# Fitting a nanobody to an acyl carrier protein

How does a binder cover exposed greasy side chains while also satisfying the acids and hydroxyls around them? That is the problem at this largely helical site on a bacterial acyl carrier protein, where methionine, valine and isoleucine lie among glutamates, serines and a tyrosine. Every structure and binding effect described here is a computational prediction, not a measurement.

Target sequence: MPTEDKLKKIFAEALGIPHGIVDDNLKYAELAEWDSVAHMTLIAAIEEAFDIMMDAEDVIEMSSFVRAKQIVAKYHQ

Starting nanobody: QVQLQESGGGLVQAGGSLRLSCAASGNSSALALAGWYRQAPGKEREFVAAIIAGDRTNYADSVKGRFTISRDNAKNTVYLQMNSLKPEDTAVYYCASAPLEYWGQGTQVTVSS

Residues are numbered sequentially along each chain, without an antibody numbering scheme. Substitutions are always in the binder, and target residues are marked as such. Each step is compared with the parent sequence, the best design up to that point.

Initially, the binder's CDR1 loop lies against target Ser36, His39 and Met40. CDR2 covers target Ala56 and Val59 and reaches Glu47, while CDR3 meets target Tyr28, Ile60 and Ser63.

## Step 1

Where T57F+L100M is made, predicted affinity falls steeply. In the parent sequence, Thr57 only grazes target Ala56, while Leu100 rests on target Ile60 and Glu61. The variant has no reliable modelled pose, so neither the new ring nor the more flexible methionine can be singled out.

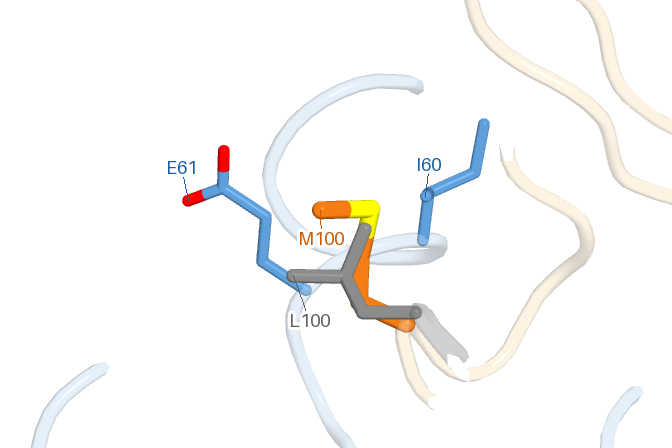
L100M beside target Ile60 and Glu61, with the old side chain gray, the new one orange and target residues blue. These views use one predicted model apiece and draw its polar contacts as dashes; the discussion ignores those that don't recur across predictions.

## Step 2

Owing to A98W+L100M, the modelled complex weakens greatly. Small Ala98 sits against target Tyr28, where tryptophan would need much more room, and no dependable pose emerges. Met100 appears in both steps so far, making it a suspect, though it is never tested alone.

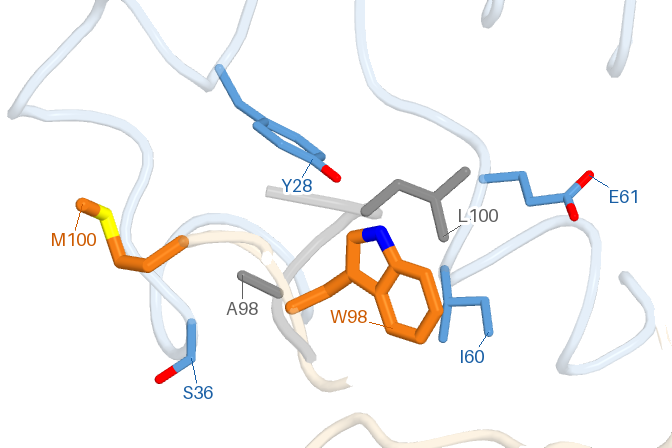
A98W+L100M with target Tyr28, Ser36, Ile60 and Glu61.

## Step 3

The predicted verdict on A96S+A98D+L100D is a loss. Asp98 adds a hydrogen bond to target Tyr28, and Asp100 trades leucine's packing on target Ile60 and Glu61 for one to Ser63. Ser96 drops a marginal touch on target Ile60, and binder Leu33, Ala53 and Glu101 also shed contacts. The new hydrogen bonds apparently cannot repay the lost packing.

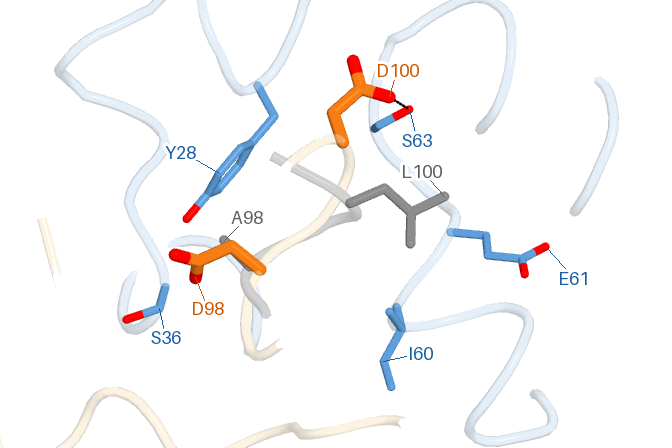
L100D and A98D with target Tyr28, Ser36, Ile60, Glu61 and Ser63.

## Step 4

With S29N+A32L+A98N, the binder's predicted hold tightens. Ala32 has no lasting contact, but Leu32 reaches target Ser36, Val37 and Met40. Asn29 also meets target Val37, and Asn98 keeps alanine's packing on target Tyr28. Covering more nonpolar surface plausibly helps, although the substitutions are not separated. All three enter the parent sequence.

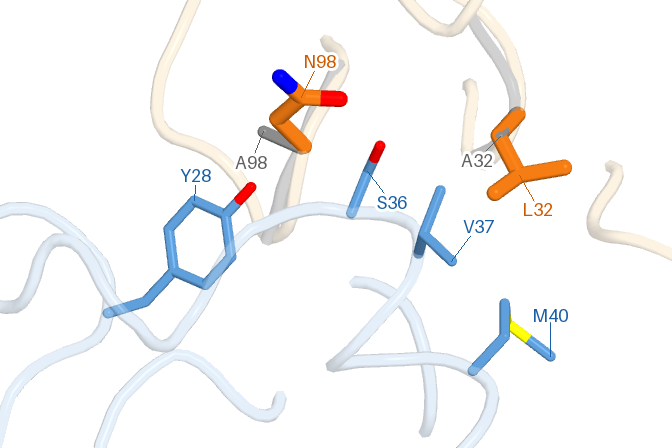
A98N and A32L with target Tyr28, Ser36, Val37 and Met40.

## Step 5

L33F+I52Y+A53K is predicted to be detrimental to binding. Phe33 keeps leucine's partners, Lys53 stays on target Met40, and Tyr52 exchanges target Met40 for Ile43. Meanwhile, binder Leu32 loses target Ser36 and Val37, suggesting that the added bulk displaces it.

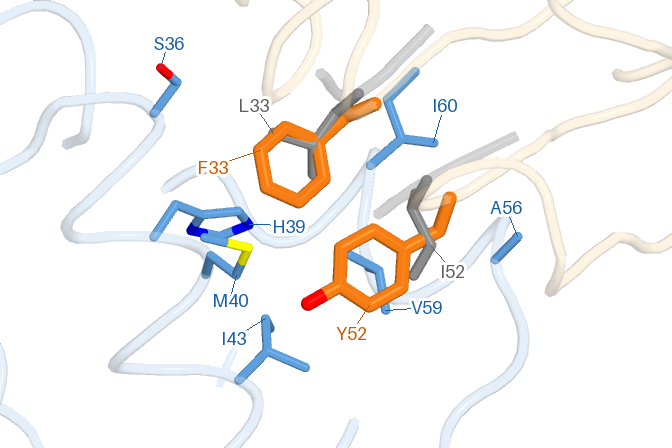
L33F and I52Y with target Ser36, His39, Met40, Ile43, Ala56, Val59 and Ile60.

## Step 6

Were the binder to take on A50M+R56Y, the expected result would be a large loss of binding. Binder Ala50 fits against target Ala56, while binder Arg56 forms a salt bridge with target Glu47 and a hydrogen bond to the target's Met54 backbone. Tyrosine cannot supply that charge, and methionine may crowd the alanine contact. The variant cannot be placed with confidence.

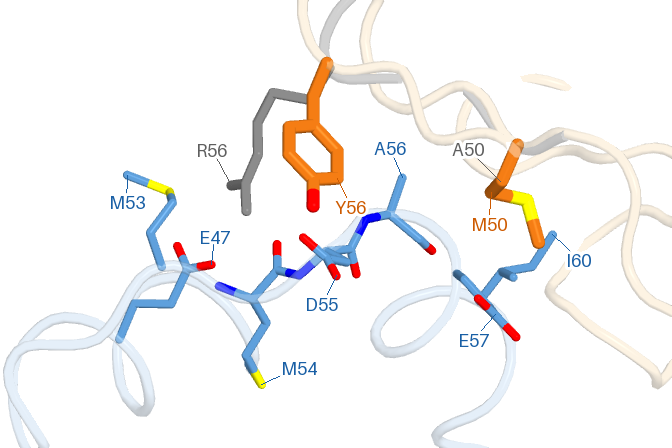
R56Y and A50M, laid onto the earlier design's pose, with target Glu47, Met53, Met54, Ala56 and Ile60.

## Step 7

Where L33Q+A50F is made, computed affinity drops sharply. Glutamine puts a polar amide where Leu33 contacts target Met40, Val59 and Ile60, and phenylalanine puts a ring where Ala50 meets target Ala56. Either could explain the absence of a trustworthy pose.

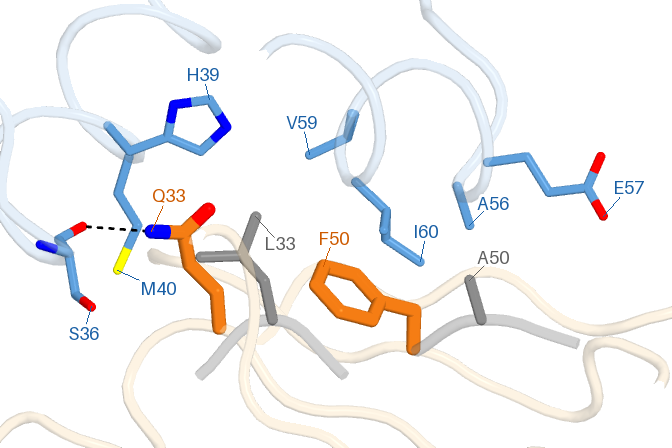
L33Q+A50F with target Ser36, His39, Met40, Ala56, Val59 and Ile60.

## Step 8

With A50M+I52V+R56K, the predicted complex becomes much weaker, and its arrangement is uncertain. Valine shortens the side chain covering target Met40, Ala56 and Val59. Lysine keeps the charge facing target Glu47 but lacks arginine's broad hydrogen-bonding group. Because position 50 grows again, this is no clean test of lysine.

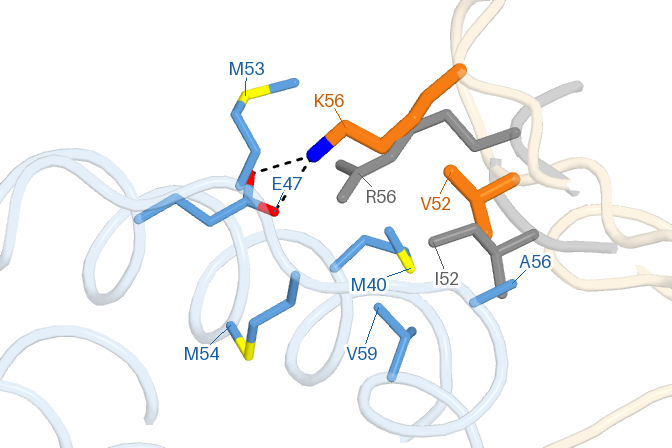
R56K and I52V with target Met40, Glu47, Met54, Ala56 and Val59.

## Step 9

For L32V+I52L+P99K, the computed verdict is a heavy loss. Valine has less reach than Leu32 toward target Val37 and Met40, and leucine moves the branch point of Ile52. Lysine brings a charge where Pro99 nestles against target Tyr28, His39 and Ser63. With no credible pose, the cause remains open.

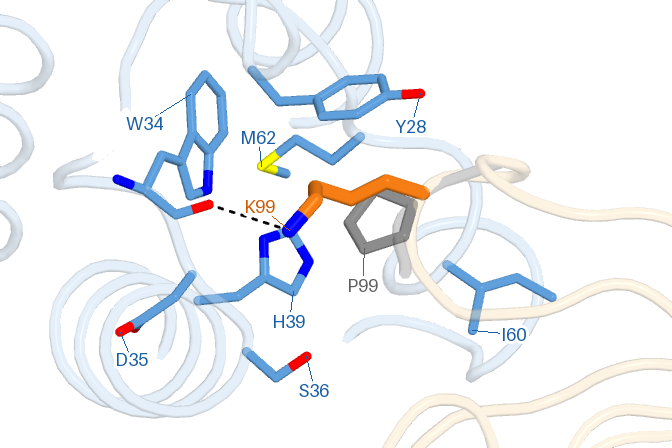
P99K with target Tyr28, Trp34, His39 and Ile60.

## Step 10

A50Y+R56K+P99Q leaves the modelled hold far looser, again without a settled pose. It enlarges the residue facing target Ala56, alters the partner of target Glu47 and makes position 99 polar. Both polar replacements for Pro99 thus fare badly, each alongside other plausible culprits.

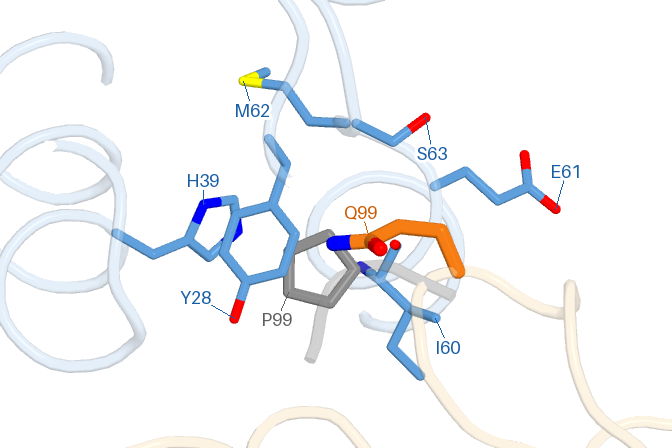
P99Q with target Tyr28, His39, Ile60 and Ser63.

## Step 11

A50V+I52Y is likely to be very detrimental to binding. Both parent residues touch target Ala56, and enlarging them leaves no convincing pose. Tyr52 does allow a pose in step 5, so suspicion falls on Val50. Every variant that enlarges Ala50 ranks far lower, suggesting little spare room there.

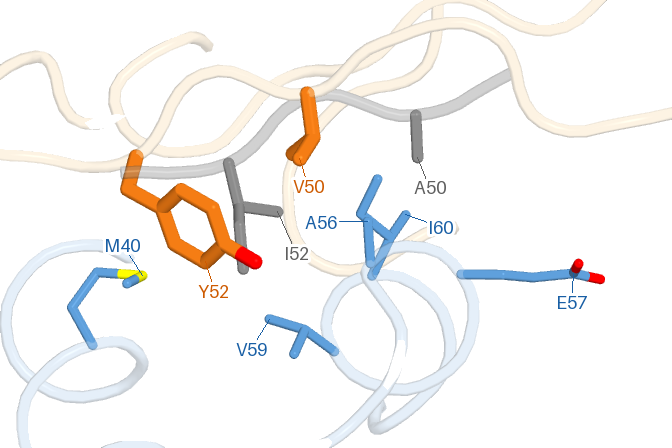
I52Y and A50V with target Met40, Ala56, Val59 and Ile60.

## Step 12

Adopting A53P+P99L brings a predicted improvement in binding. Pro53 keeps alanine's contact with target Met40, while Leu99 retains target Tyr28, His39 and Ser63 and adds Trp34. Binder Tyr37 gains target Ile60 and binder Glu101 hydrogen-bonds to target Tyr28, although Leu32 and Leu33 lose some packing. Leucine may fill this aromatic corner better, and proline may stiffen CDR2. Both are carried forward.

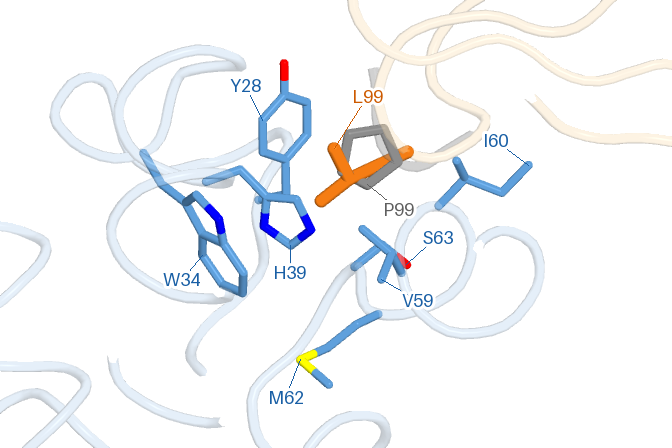
P99L with target Tyr28, Trp34, His39, Ile60 and Ser63.

## Step 13

Where G35D+N58L is made, expected affinity plunges and no clear pose remains. Binder Asn58 hydrogen-bonds to the backbone of target Ala56 and Glu57, which a leucine side chain cannot do. Aspartate also adds bulk and charge where Gly35 skims target Ile60.

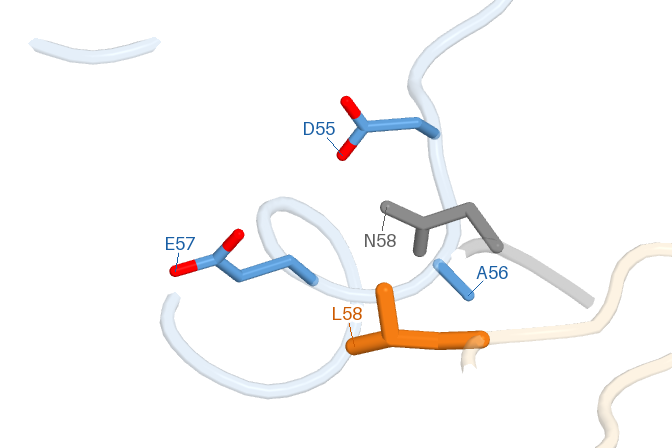
N58L with target Asp55, Ala56 and Glu57.

## Step 14

Owing to N29S+N98R, the computed complex weakens. Arg98 turns a glancing contact with target Tyr28 into a hydrogen bond, but the restored Ser29 makes no lasting contact and binder Leu32 loses target Val37. As in step 3, bonding to the tyrosine does not ensure a gain.

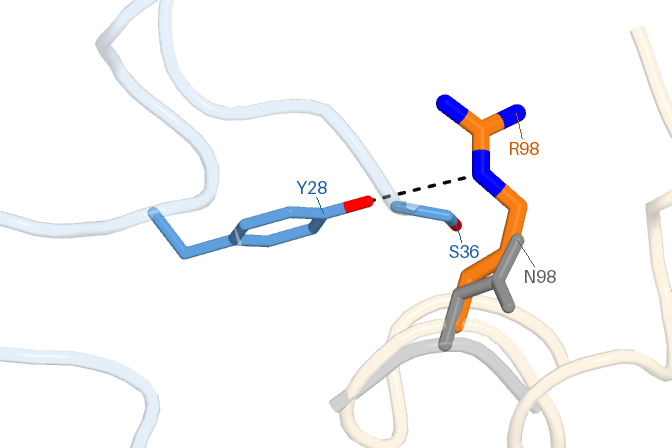
N98R with target Tyr28 and Ser36.

## Step 15

The modelled verdict on I52V+T57D is a loss. Val52 still touches target Ala56 and Val59, and binder Asp57 stays as peripheral as threonine. Other contacts shift both ways, with Leu32 again leaving target Val37. They do not clearly explain the result, though a new acid near target Asp55 and Glu57 could be unfavorable.

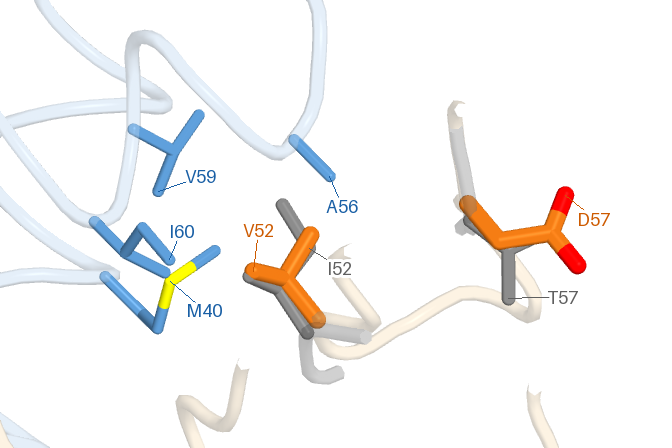
I52V+T57D with target Met40, Ala56, Val59 and Ile60.

## Step 16

With N58S+N98E, the predicted grip on the target is tighter. Ser58 keeps the hydrogen bond to the target's Ala56 backbone while giving up Glu57. Glu98 hydrogen-bonds to both target Tyr28 and Ser36, which asparagine only brushes; its reach, longer than aspartate's, may let it span the two hydroxyls. Target Ile60 gains binder Ala50 but loses Leu33 and Leu100. Both substitutions join the parent sequence, their contributions unresolved.

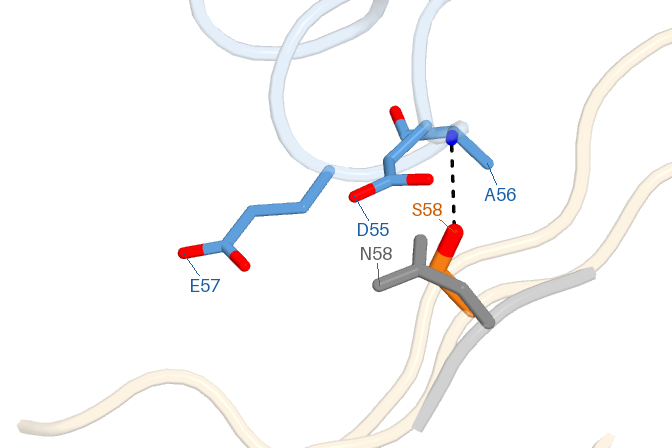
N58S with target Asp55, Ala56 and Glu57.

## Step 17

L33W+A34F is expected to be roughly neutral for binding. Trp33 keeps leucine's packing on target His39 and Met40, adds Val59 and hydrogen-bonds to Ser36, while Phe34 remains marginal. Binder Glu98, however, loses its bond to target Tyr28. Gains and losses may cancel, and the parent sequence stays.

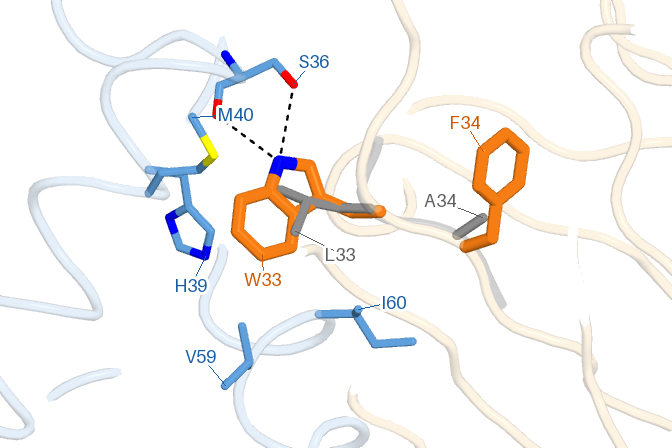
L33W+A34F with target Ser36, His39, Met40, Val59 and Ile60.

## Step 18

Were the binder to take on I52S+E98I, predicted binding would suffer greatly. Serine offers little nonpolar cover for target Ala56 and Val59, and isoleucine cannot reproduce glutamate's bonds to target Tyr28 and Ser36. No firm pose results.

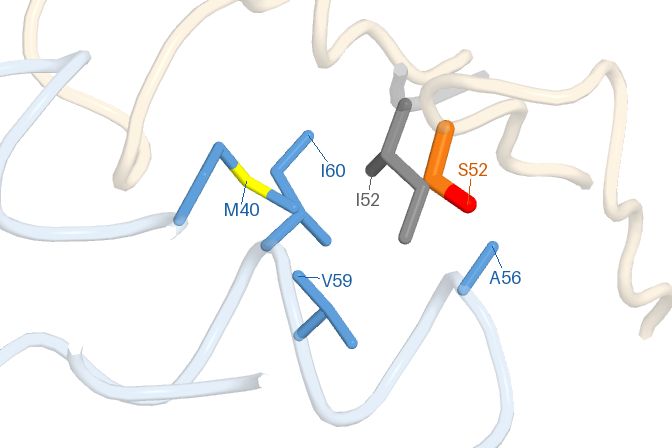
I52S with target Met40, Ala56, Val59 and Ile60.

## Step 19

Where S58K+L99F is made, modelled affinity falls a long way. Lys58 forms salt bridges with target Asp55 and Glu57 but lacks serine's backbone hydrogen bond. Phe99 keeps target Tyr28, His39 and Ser63, yet Ile60 loses it, along with binder Tyr37 and Ala50, and meets binder Ile52 and Leu100 instead. Attractive charge pairs apparently cannot compensate for the altered fit.

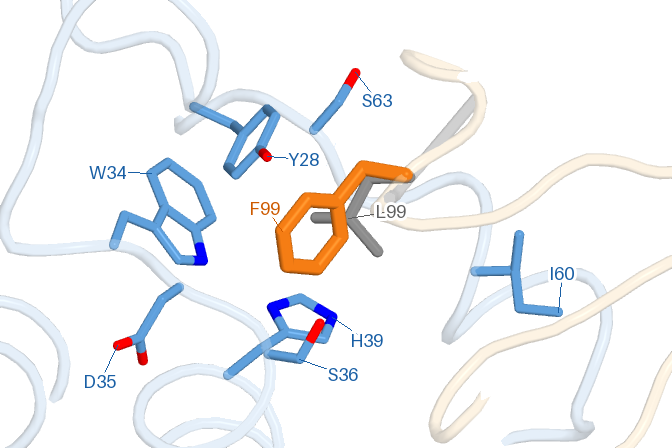
L99F with target Tyr28, Trp34, His39, Ile60 and Ser63.

## What this target wants from a binder

The best design comes from step 16 and carries S29N+A32L+A53P+N58S+A98E+P99L. It has a confidently modelled interface and is predicted to bind far better than the starting nanobody.

Final sequence: QVQLQESGGGLVQAGGSLRLSCAASGNSNALLLAGWYRQAPGKEREFVAAIIPGDRTSYADSVKGRFTISRDNAKNTVYLQMNSLKPEDTAVYYCASELLEYWGQGTQVTVSS

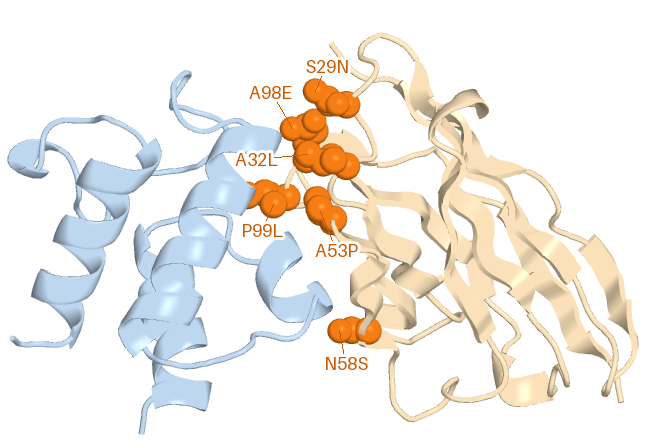
The final complex, with the target pale blue, the binder pale orange and side chains that differ from the start as orange spheres.

The predictions favor moderately sized nonpolar side chains over the target's greasy patches. Leu32 and Leu33 cover the helix bearing target Ser36, Val37, His39 and Met40, with Pro53 also on that methionine; tryptophan appears tolerable at 33. Ile52 covers target Ala56 and Val59, and no variant replacing it improves. Leu99 fits among target Tyr28, His39, Ile60 and Ser63, while position 50 seems to need a side chain as small as alanine.

The favored polar groups have specific partners. Arg56 pairs with target Glu47 and the Met54 backbone, Ser58 bonds to the target's Ala56 backbone, and Glu98 spans target Tyr28 and Ser36. In the framework, Tyr37 bonds to target Glu61 and Phe47 rests on target Glu57, though neither is varied.

The predictions argue against enlarging Ala50, removing hydrogen-bonding ability at 58, placing large hydrophobic residues at 98, using polar or aromatic residues at 99, and gaining polar contacts at the expense of packing. Since every step combines substitutions, these preferences remain inferences about individual positions.